The target is the Glu S. griseus protease inhibitor from Momordica charantia: SQCQGKRSWPQLVGSTGAAAKAVIERENPRVRAVIVRVGSPVTADFRCDRVRVWVTERGIVARPPAIG

The starting binder is a nanobody (VHH): QVQLVESGGGLVQPGGSLRLSCAASGFTDKYRRIVFMGWFRQAPGQGLEAVAAIEVKEGEKYYADSVKGRFTISRDNSKNTLYLQMNSLRAEDTAVYYCAADVSESDDSYNVEVYWGQGTLVTVSS

A model of the two together, with the target as the first chain:
């Protein structure tokens, strides 16, 4: 595996997207968290340096964030 | 600059209760306002876990499954003070609890800055 460090954050479901981004980037400094509203189109590629944070209309993390 | 100060942590027996407070101060800018407040916790050797959050404008509350029914988040509208009432405490609730505030400029919900308190220790032990 080429991805390094913590890979998933299921315990952040229910947090705001902004707070989740801050925690993710602190706990794995090799990644950037990108906030994405549920239902938005995204690229189908895989990246070890990215964590998509899927949020509801109200900005609440709806899915466990993970590298990809 | 926003400052958050937590209080109310301590040692409590299983089944007991504690009430945490978080006082927010430093707001004088009409364009920067708190839009969410919440509690996170970190047990030794673990990452941060979301505990509860409250939306300031409409008061909608969110809870982690592990605390639902035992913990209540609330906010005093007049004082920018956040509370966490913790009942039926268990050993697994032992952690440092952090207050967090999401601050937004004007109406732009995508440009949010998060402020964190220093934490207050809760120990649940016989």
């Amino acid at each position: 595996s080429q991805c390094q460090g913590k890979r998933s954050w299921p315990q952040l479901v229910g947090s705001t997207g902004a707070a989740a981004k801050a925690v993710i980037e602190r706990e794995n400094p090799r990644v950037r968290a990108v906030i994405v509203r549920v239902g938005s189109p995204v690229t189908a590629d895989f990246r070890c340096d990215r964590v998509r944070v899927w949020v509801t209309e109200r900005g609440i993390v709806a899915r466990p964030p993970a590298i990809g | 600059q926003v400052q958050l100060v937590e209080s109310g942590g301590g040692l409590v027996q299983p089944g007991g209760s504690l009430r945490l407070s978080c006082a927010a101060s430093g707001f004088t800018d009409k364009y920067r306002r708190i839009v969410f407040m919440g509690w996170f916790r970190q047990a030794p050797g673990q990452g941060l876990e979301a505990v509860a959050a409250i939306e300031v404008k409409e008061g909608e509350k969110y809870y982690a499954d592990s605390v639902k029914g035992r913990f209540t988040i609330s906010r005093d509208n007049s004082k920018n003070t956040l509370y966490l009432q913790m009942n039926s405490l268990r050993a697994e609730d032992t952690a440092v609890y952090y207050c967090a505030a999401d601050v937004s400029e004007s109406d732009d919900s995508y440009n949010v800055e998060v402020y964190w308190g220093q934490g207050t220790l809760v120990t649940v032990s016989s």

Residues are numbered sequentially along each chain, not by an antibody scheme. All structures here are computed models, and the binding outcomes are predictions drawn from them rather than measurements.

The nanobody's framework lies against target Gln11, Leu12, Ser15, Ala19, Val23 and Glu27. CDR1 meets target Thr16 and Ile60, while CDR2 faces Arg58 and Ile60. CDR3 reaches the target's Thr16 in a loop, Ala18 in a helix and Arg37 on a strand. Each variant is made from the baseline, the best design so far, and compared with it.

## Variant 1

Problem: What happens when the binder takes Tyr62→Gln in CDR2 and Tyr110→Trp in CDR3?

Solution: Predicted affinity is about the same, and neither edit is kept. Gln62 rests against target Ile60 as the tyrosine does. Trp110 trades a hydrogen bond to target Arg37 for packing against Ile35, Arg37 and Val55, so gains and losses may cancel.

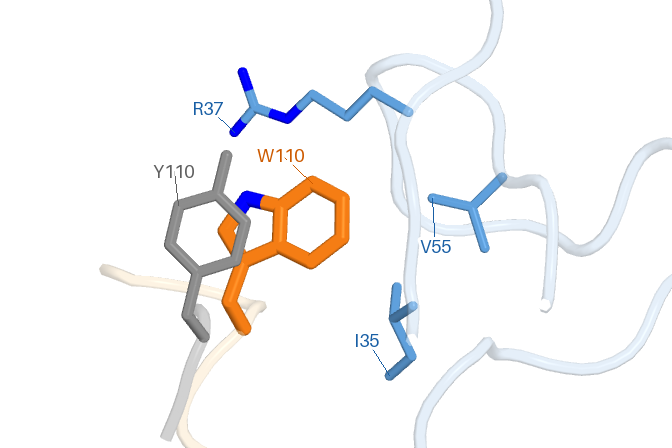
Tyr110→Trp, with the old side chain gray, the new one orange, and target Ile35, Arg37 and Val55 blue. The close-ups each come from a single predicted structure, whose polar contacts are dashed; the discussion ignores those that don't recur across predictions.

## Variant 2

Problem: How does the binder fare with Asp102→Thr in CDR3?

Solution: Predicted affinity is far lower, so the baseline stands. Asp102 sits against target Thr16 and hydrogen-bonds to it. Threonine may be unable to replace the carboxylate, but the modeled complex is too uncertain to show what it does instead.

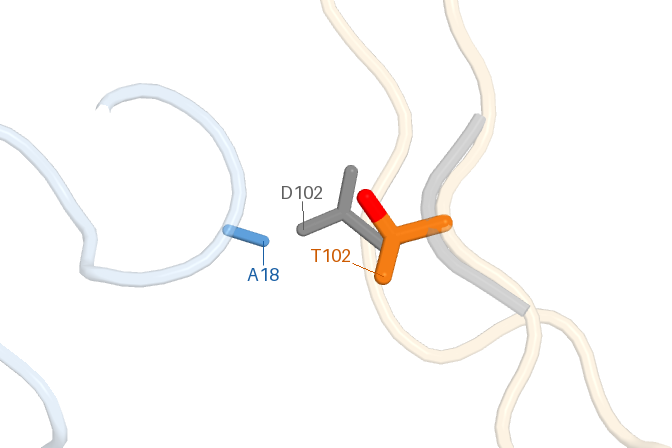
Asp102→Thr near target Ala18, with the old binder overlaid on the new pose.

## Variant 3

Problem: What follows from pairing Glu60→Ala in CDR2 with Asp102→His in CDR3?

Solution: The pair gives much lower predicted affinity and is dropped. It removes the carboxylates that form a salt bridge with target Arg58 and a hydrogen bond with target Thr16. The binder cannot be placed reliably, and the effects of the two edits cannot be separated.

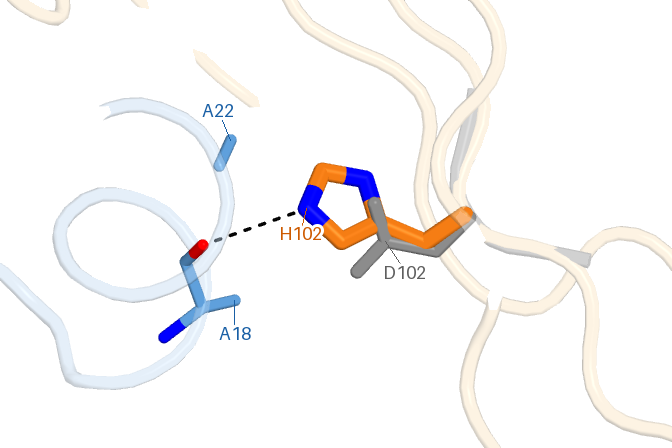
Asp102→His near target Ala18 and Ala22, with the old binder overlaid on the new pose.

## Variant 4

Problem: Where do Phe36→Tyr in CDR1 and Glu58→Asp in CDR2 take the design?

Solution: Predicted affinity is higher, and this becomes the baseline. Tyr36 preserves the ring's packing against target Thr16 and Ile60 and adds a hydrogen bond to the backbone of target Arg58. Binder Asp58, though shorter, keeps the salt bridge to that arginine. The new hydroxyl is a plausible cause, but neither edit is tested alone.

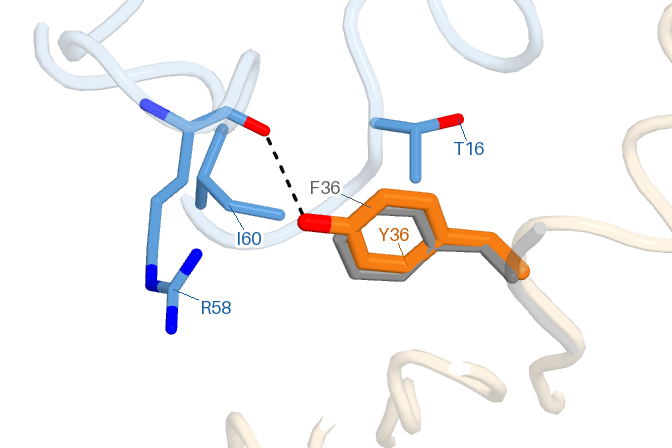
Phe36→Tyr with target Thr16, Arg58 and Ile60.

## Variant 5

Problem: What does Tyr62→Ser do in CDR2?

Solution: It leaves predicted affinity far lower, so Tyr62 stays. The tyrosine lies against target Ile60, whereas serine only grazes Gly14. Binder Ala50 also loses its packing against target Leu12. Since glutamine still reaches Ile60 in variant 1, serine is probably too short.

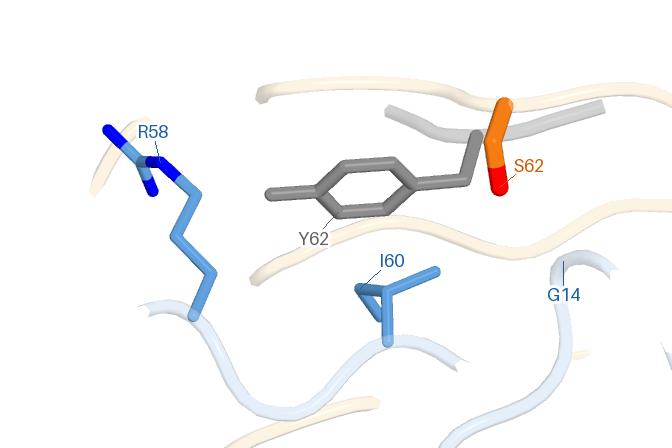
Tyr62→Ser with target Gly14, Arg58 and Ile60.

## Variant 6

Problem: Suppose CDR3 takes Ser109→Tyr. What would you expect?

Solution: Higher predicted affinity carries Tyr109 into the baseline. Serine has no consistent contact, but the tyrosine leans against target Arg58. Binder Tyr110 and Trp116 also gain packing against target Val55 and Ala19, respectively. An aromatic ring suits arginine's long, flat-ended side chain, which may contribute.

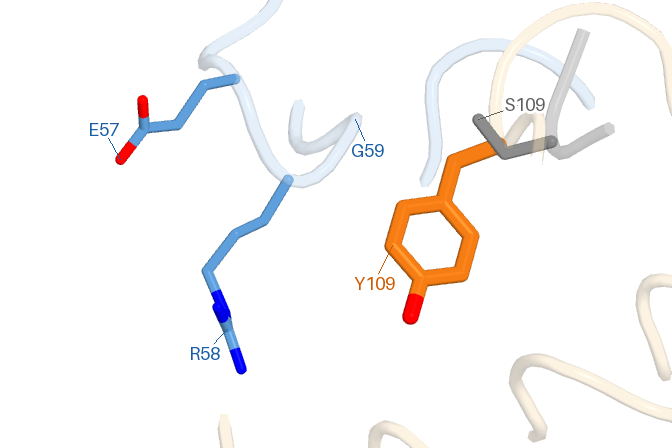
Ser109→Tyr with target Glu57, Arg58 and Gly59.

## Variant 7

Problem: Val112→Ile adds a carbon in CDR3. What is the effect?

Solution: Predicted affinity hardly moves, and the edit is set aside. Either side chain contacts target Ala18. Binder Leu48 loses a backbone hydrogen bond to target Gln11, while Tyr109 and Tyr110 lose packing against target Arg58 and Val55, respectively. Those contacts may therefore be dispensable, which tempers the explanation of variant 6.

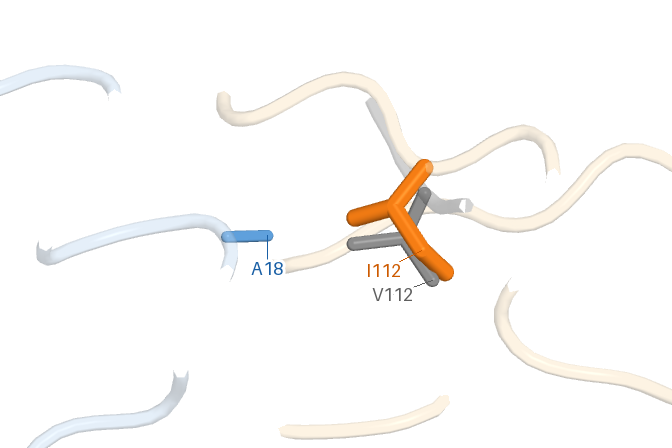
Val112→Ile beside target Ala18.

## Variant 8

Problem: Val112→Ala shortens the same side chain. How does it compare?

Solution: Alanine gives higher predicted affinity and joins the baseline. Valine presses against target Ala18, which alanine merely brushes, so the contacts do not explain the gain. Relief of crowding is conceivable, although the larger isoleucine carries no clear penalty.

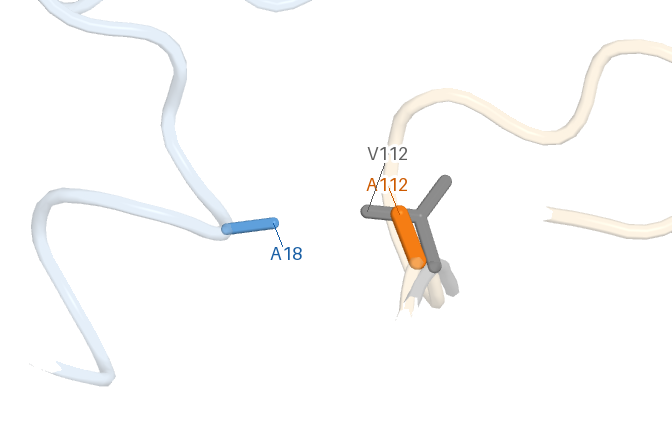
Val112→Ala beside target Ala18.

## Variant 9

Problem: What comes of Asp102→Val in CDR3?

Solution: Predicted affinity is far lower, and the aspartate stays. Valine's side chain cannot hydrogen-bond to target Thr16 and only skims Ala18. The binder shifts: Tyr36 gives up its packing against target Thr16 and Ile60 and its bond to the Arg58 backbone, instead hydrogen-bonding to Thr16 and lying against Ala18 and Ala19. Asp102 thus seems to hold the wider interface in register.

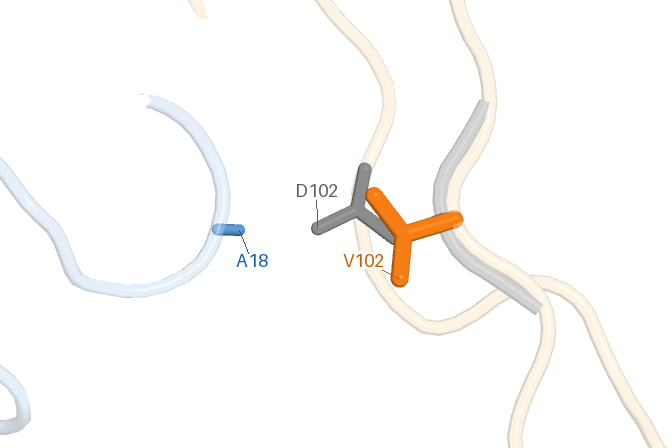
Asp102→Val near target Ala18, with the old binder overlaid on the new pose.

## Variant 10

Problem: How does the design respond to Glu105→Tyr in CDR3?

Solution: With predicted affinity essentially unchanged, the baseline stands. Neither residue makes lasting contact with the target, which probably explains why exchanging a charge for a ring matters so little.

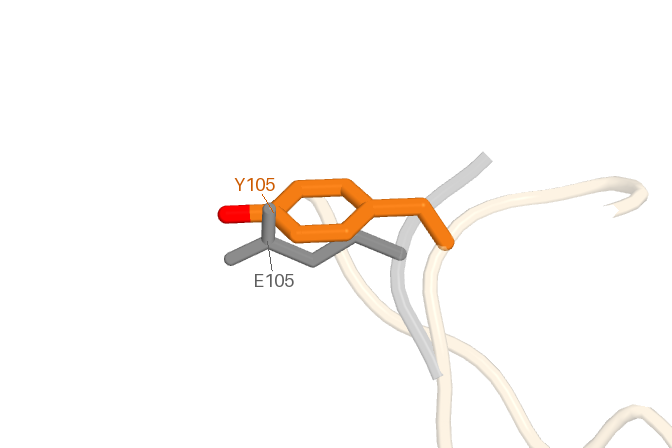
Glu105→Tyr, with no target residue close enough to draw.

## Variant 11

Problem: Glu60→Gln turns a CDR2 acid into an amide. What happens?

Solution: Predicted affinity stays about level, and Glu60 remains. Although it forms a salt bridge with target Arg58 in the starting design, it scarcely reaches that residue in this baseline, so there is apparently little to lose. Gln60 has no regular contact, and binder Leu48 loses its backbone hydrogen bond to target Gln11.

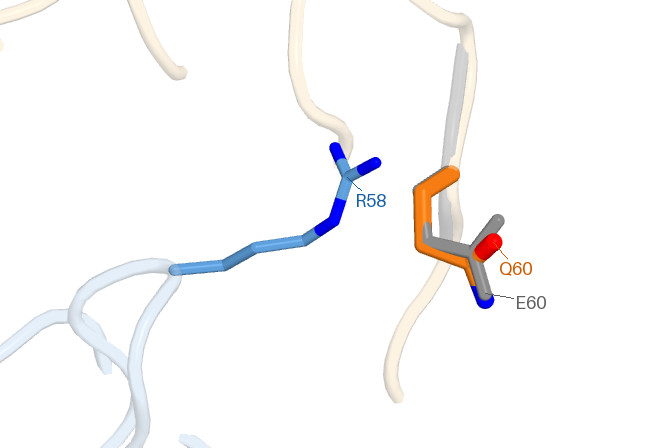
Glu60→Gln with target Arg58.

## Variant 12

Problem: What is the result of Tyr36→Gln in CDR1?

Solution: The result is lower predicted affinity, so Tyr36 is retained. Glutamine still meets target Thr16 and hydrogen-bonds to the Arg58 backbone, but it no longer covers Ile60. New packing of binder Glu55 against target Arg58, and of Tyr110 against target Glu57, does not compensate. The ring's hydrophobic contact appears to matter in its own right.

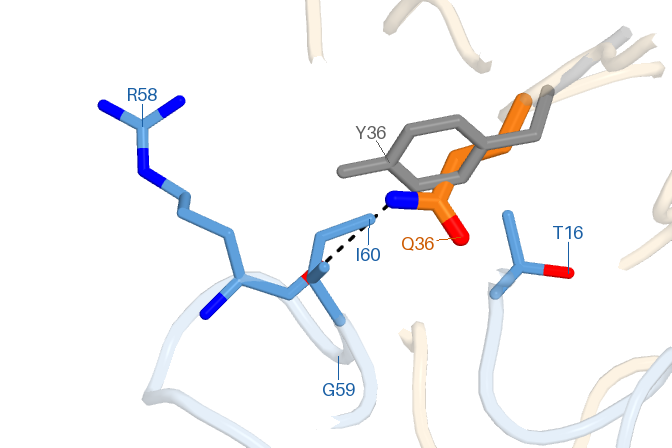
Tyr36→Gln with target Thr16, Arg58, Gly59 and Ile60.

## Variant 13

Problem: How do Asp58→Arg in CDR2 and Asp102→Ala in CDR3 fare together?

Solution: Predicted affinity is much lower, and both are discarded. The salt bridge to target Arg58 and the hydrogen bond to target Thr16 vanish, and neither new residue finds a stable partner. The binder shifts, with Tyr36 leaving its usual partners for target Ala18 and Phe40 gaining target Ala22 and Val23. Charge repulsion may contribute, though losing Asp102 could suffice.

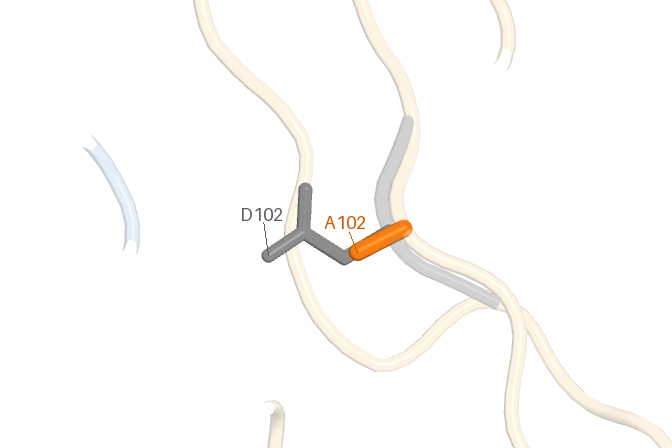
Asp102→Ala, with the old binder overlaid on the new pose and no target residue near enough to draw.

## Variant 14

Problem: What does Asp102→Thr do now that the baseline carries Tyr36, Asp58, Tyr109 and Ala112?

Solution: Once again predicted affinity is far lower, and the edit is dropped. Thr102 loses the aspartate's hold on target Thr16 without finding another, and the binder adopts a different pose. A polar side chain alone does not seem enough here.

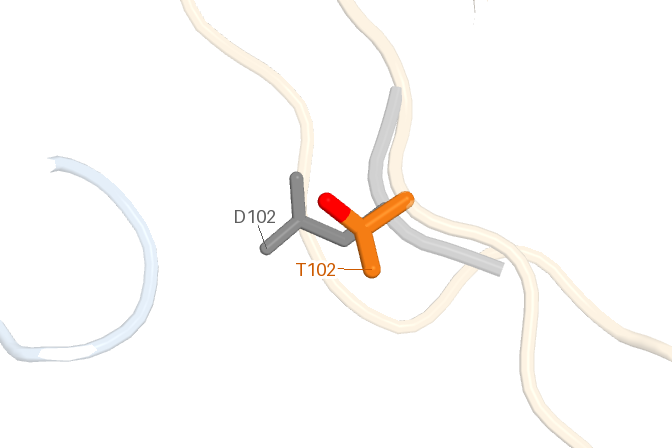
Asp102→Thr, with the old binder overlaid on the new pose and no target residue within drawing range.

## Variant 15

Problem: What do you expect from Tyr62→Asn in CDR2 with Tyr109→Gln in CDR3?

Solution: Together they give lower predicted affinity, so both tyrosines stay. Asn62 still rests on target Ile60, but Gln109 exchanges packing against target Arg58 for glancing contacts with Ala18, Glu57, Arg58 and Gly59. Binder Glu60 gains packing against that arginine. The loss of either ring could be responsible.

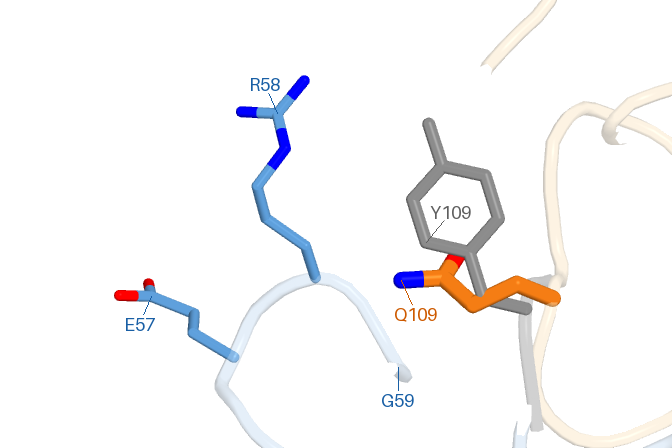
Tyr109→Gln with target Glu57, Arg58 and Gly59.

## Variant 16

Problem: Where do Asp58→Val in CDR2 and Tyr110→Ile in CDR3 leave the design?

Solution: Predicted affinity is similar, and the baseline holds. Binder Val58 only grazes target Arg58, ending that salt bridge. Ile110 keeps target Ile35 but loses packing against Arg37 and Val55, along with hydrogen bonds to Arg37 and the Glu57 backbone. Binder Trp116 gains target Ala22, while Ala50 loses target Leu12. The contacts do not explain why these losses cost so little.

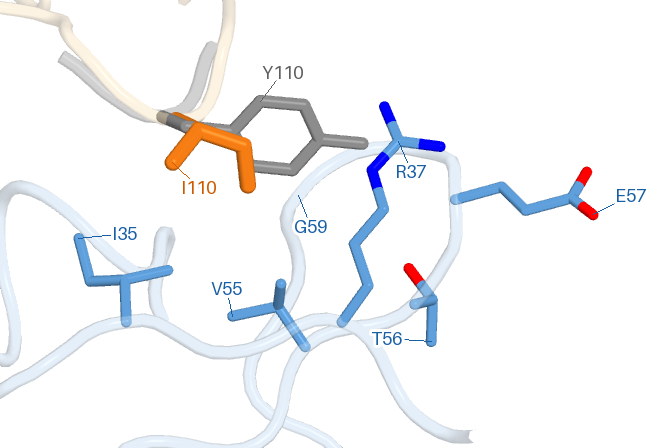
Tyr110→Ile with target residues including Ile35, Arg37, Val55 and Glu57.

## What the predictions favor

The best design is variant 8, carrying Phe36→Tyr, Glu58→Asp, Ser109→Tyr and Val112→Ala: QVQLVESGGGLVQPGGSLRLSCAASGFTDKYRRIVYMGWFRQAPGQGLEAVAAIEVKDGEKYYADSVKGRFTISRDNSKNTLYLQMNSLRAEDTAVYYCAADVSESDDYYNAEVYWGQGTLVTVSS

Its predicted affinity is far higher than the starting design's, and its interface is modeled with confidence.

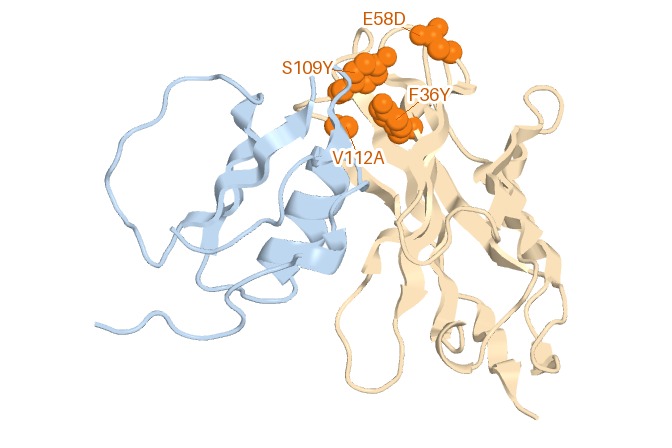
The final complex, with the target pale blue, the binder pale orange and the side chains that differ from the start as orange spheres.

Above all, the predictions favor aspartate at binder position 102, hydrogen-bonded to target Thr16. Around target Ile60, they favor tyrosine at 36, which also bonds to the target backbone, and a side chain at 62 long enough to make contact, such as tyrosine. In CDR3, tyrosine is preferred at 109, beside target Arg58, and alanine at 112, beside target Ala18.

Binder Phe40, Leu48, Glu49, Ala50, Val114 and Trp116 supply packing and backbone hydrogen bonds around the target's helices, though no edit tests them. Binder Glu55 and Asp58 pair with target Arg58, yet binder positions 58, 60, 105 and 110 all tolerate some change.

The predictions argue against replacing Asp102, shrinking Tyr62 to serine, trading the ring at 36 for glutamine, or exchanging both Tyr62 and Tyr109 for amides.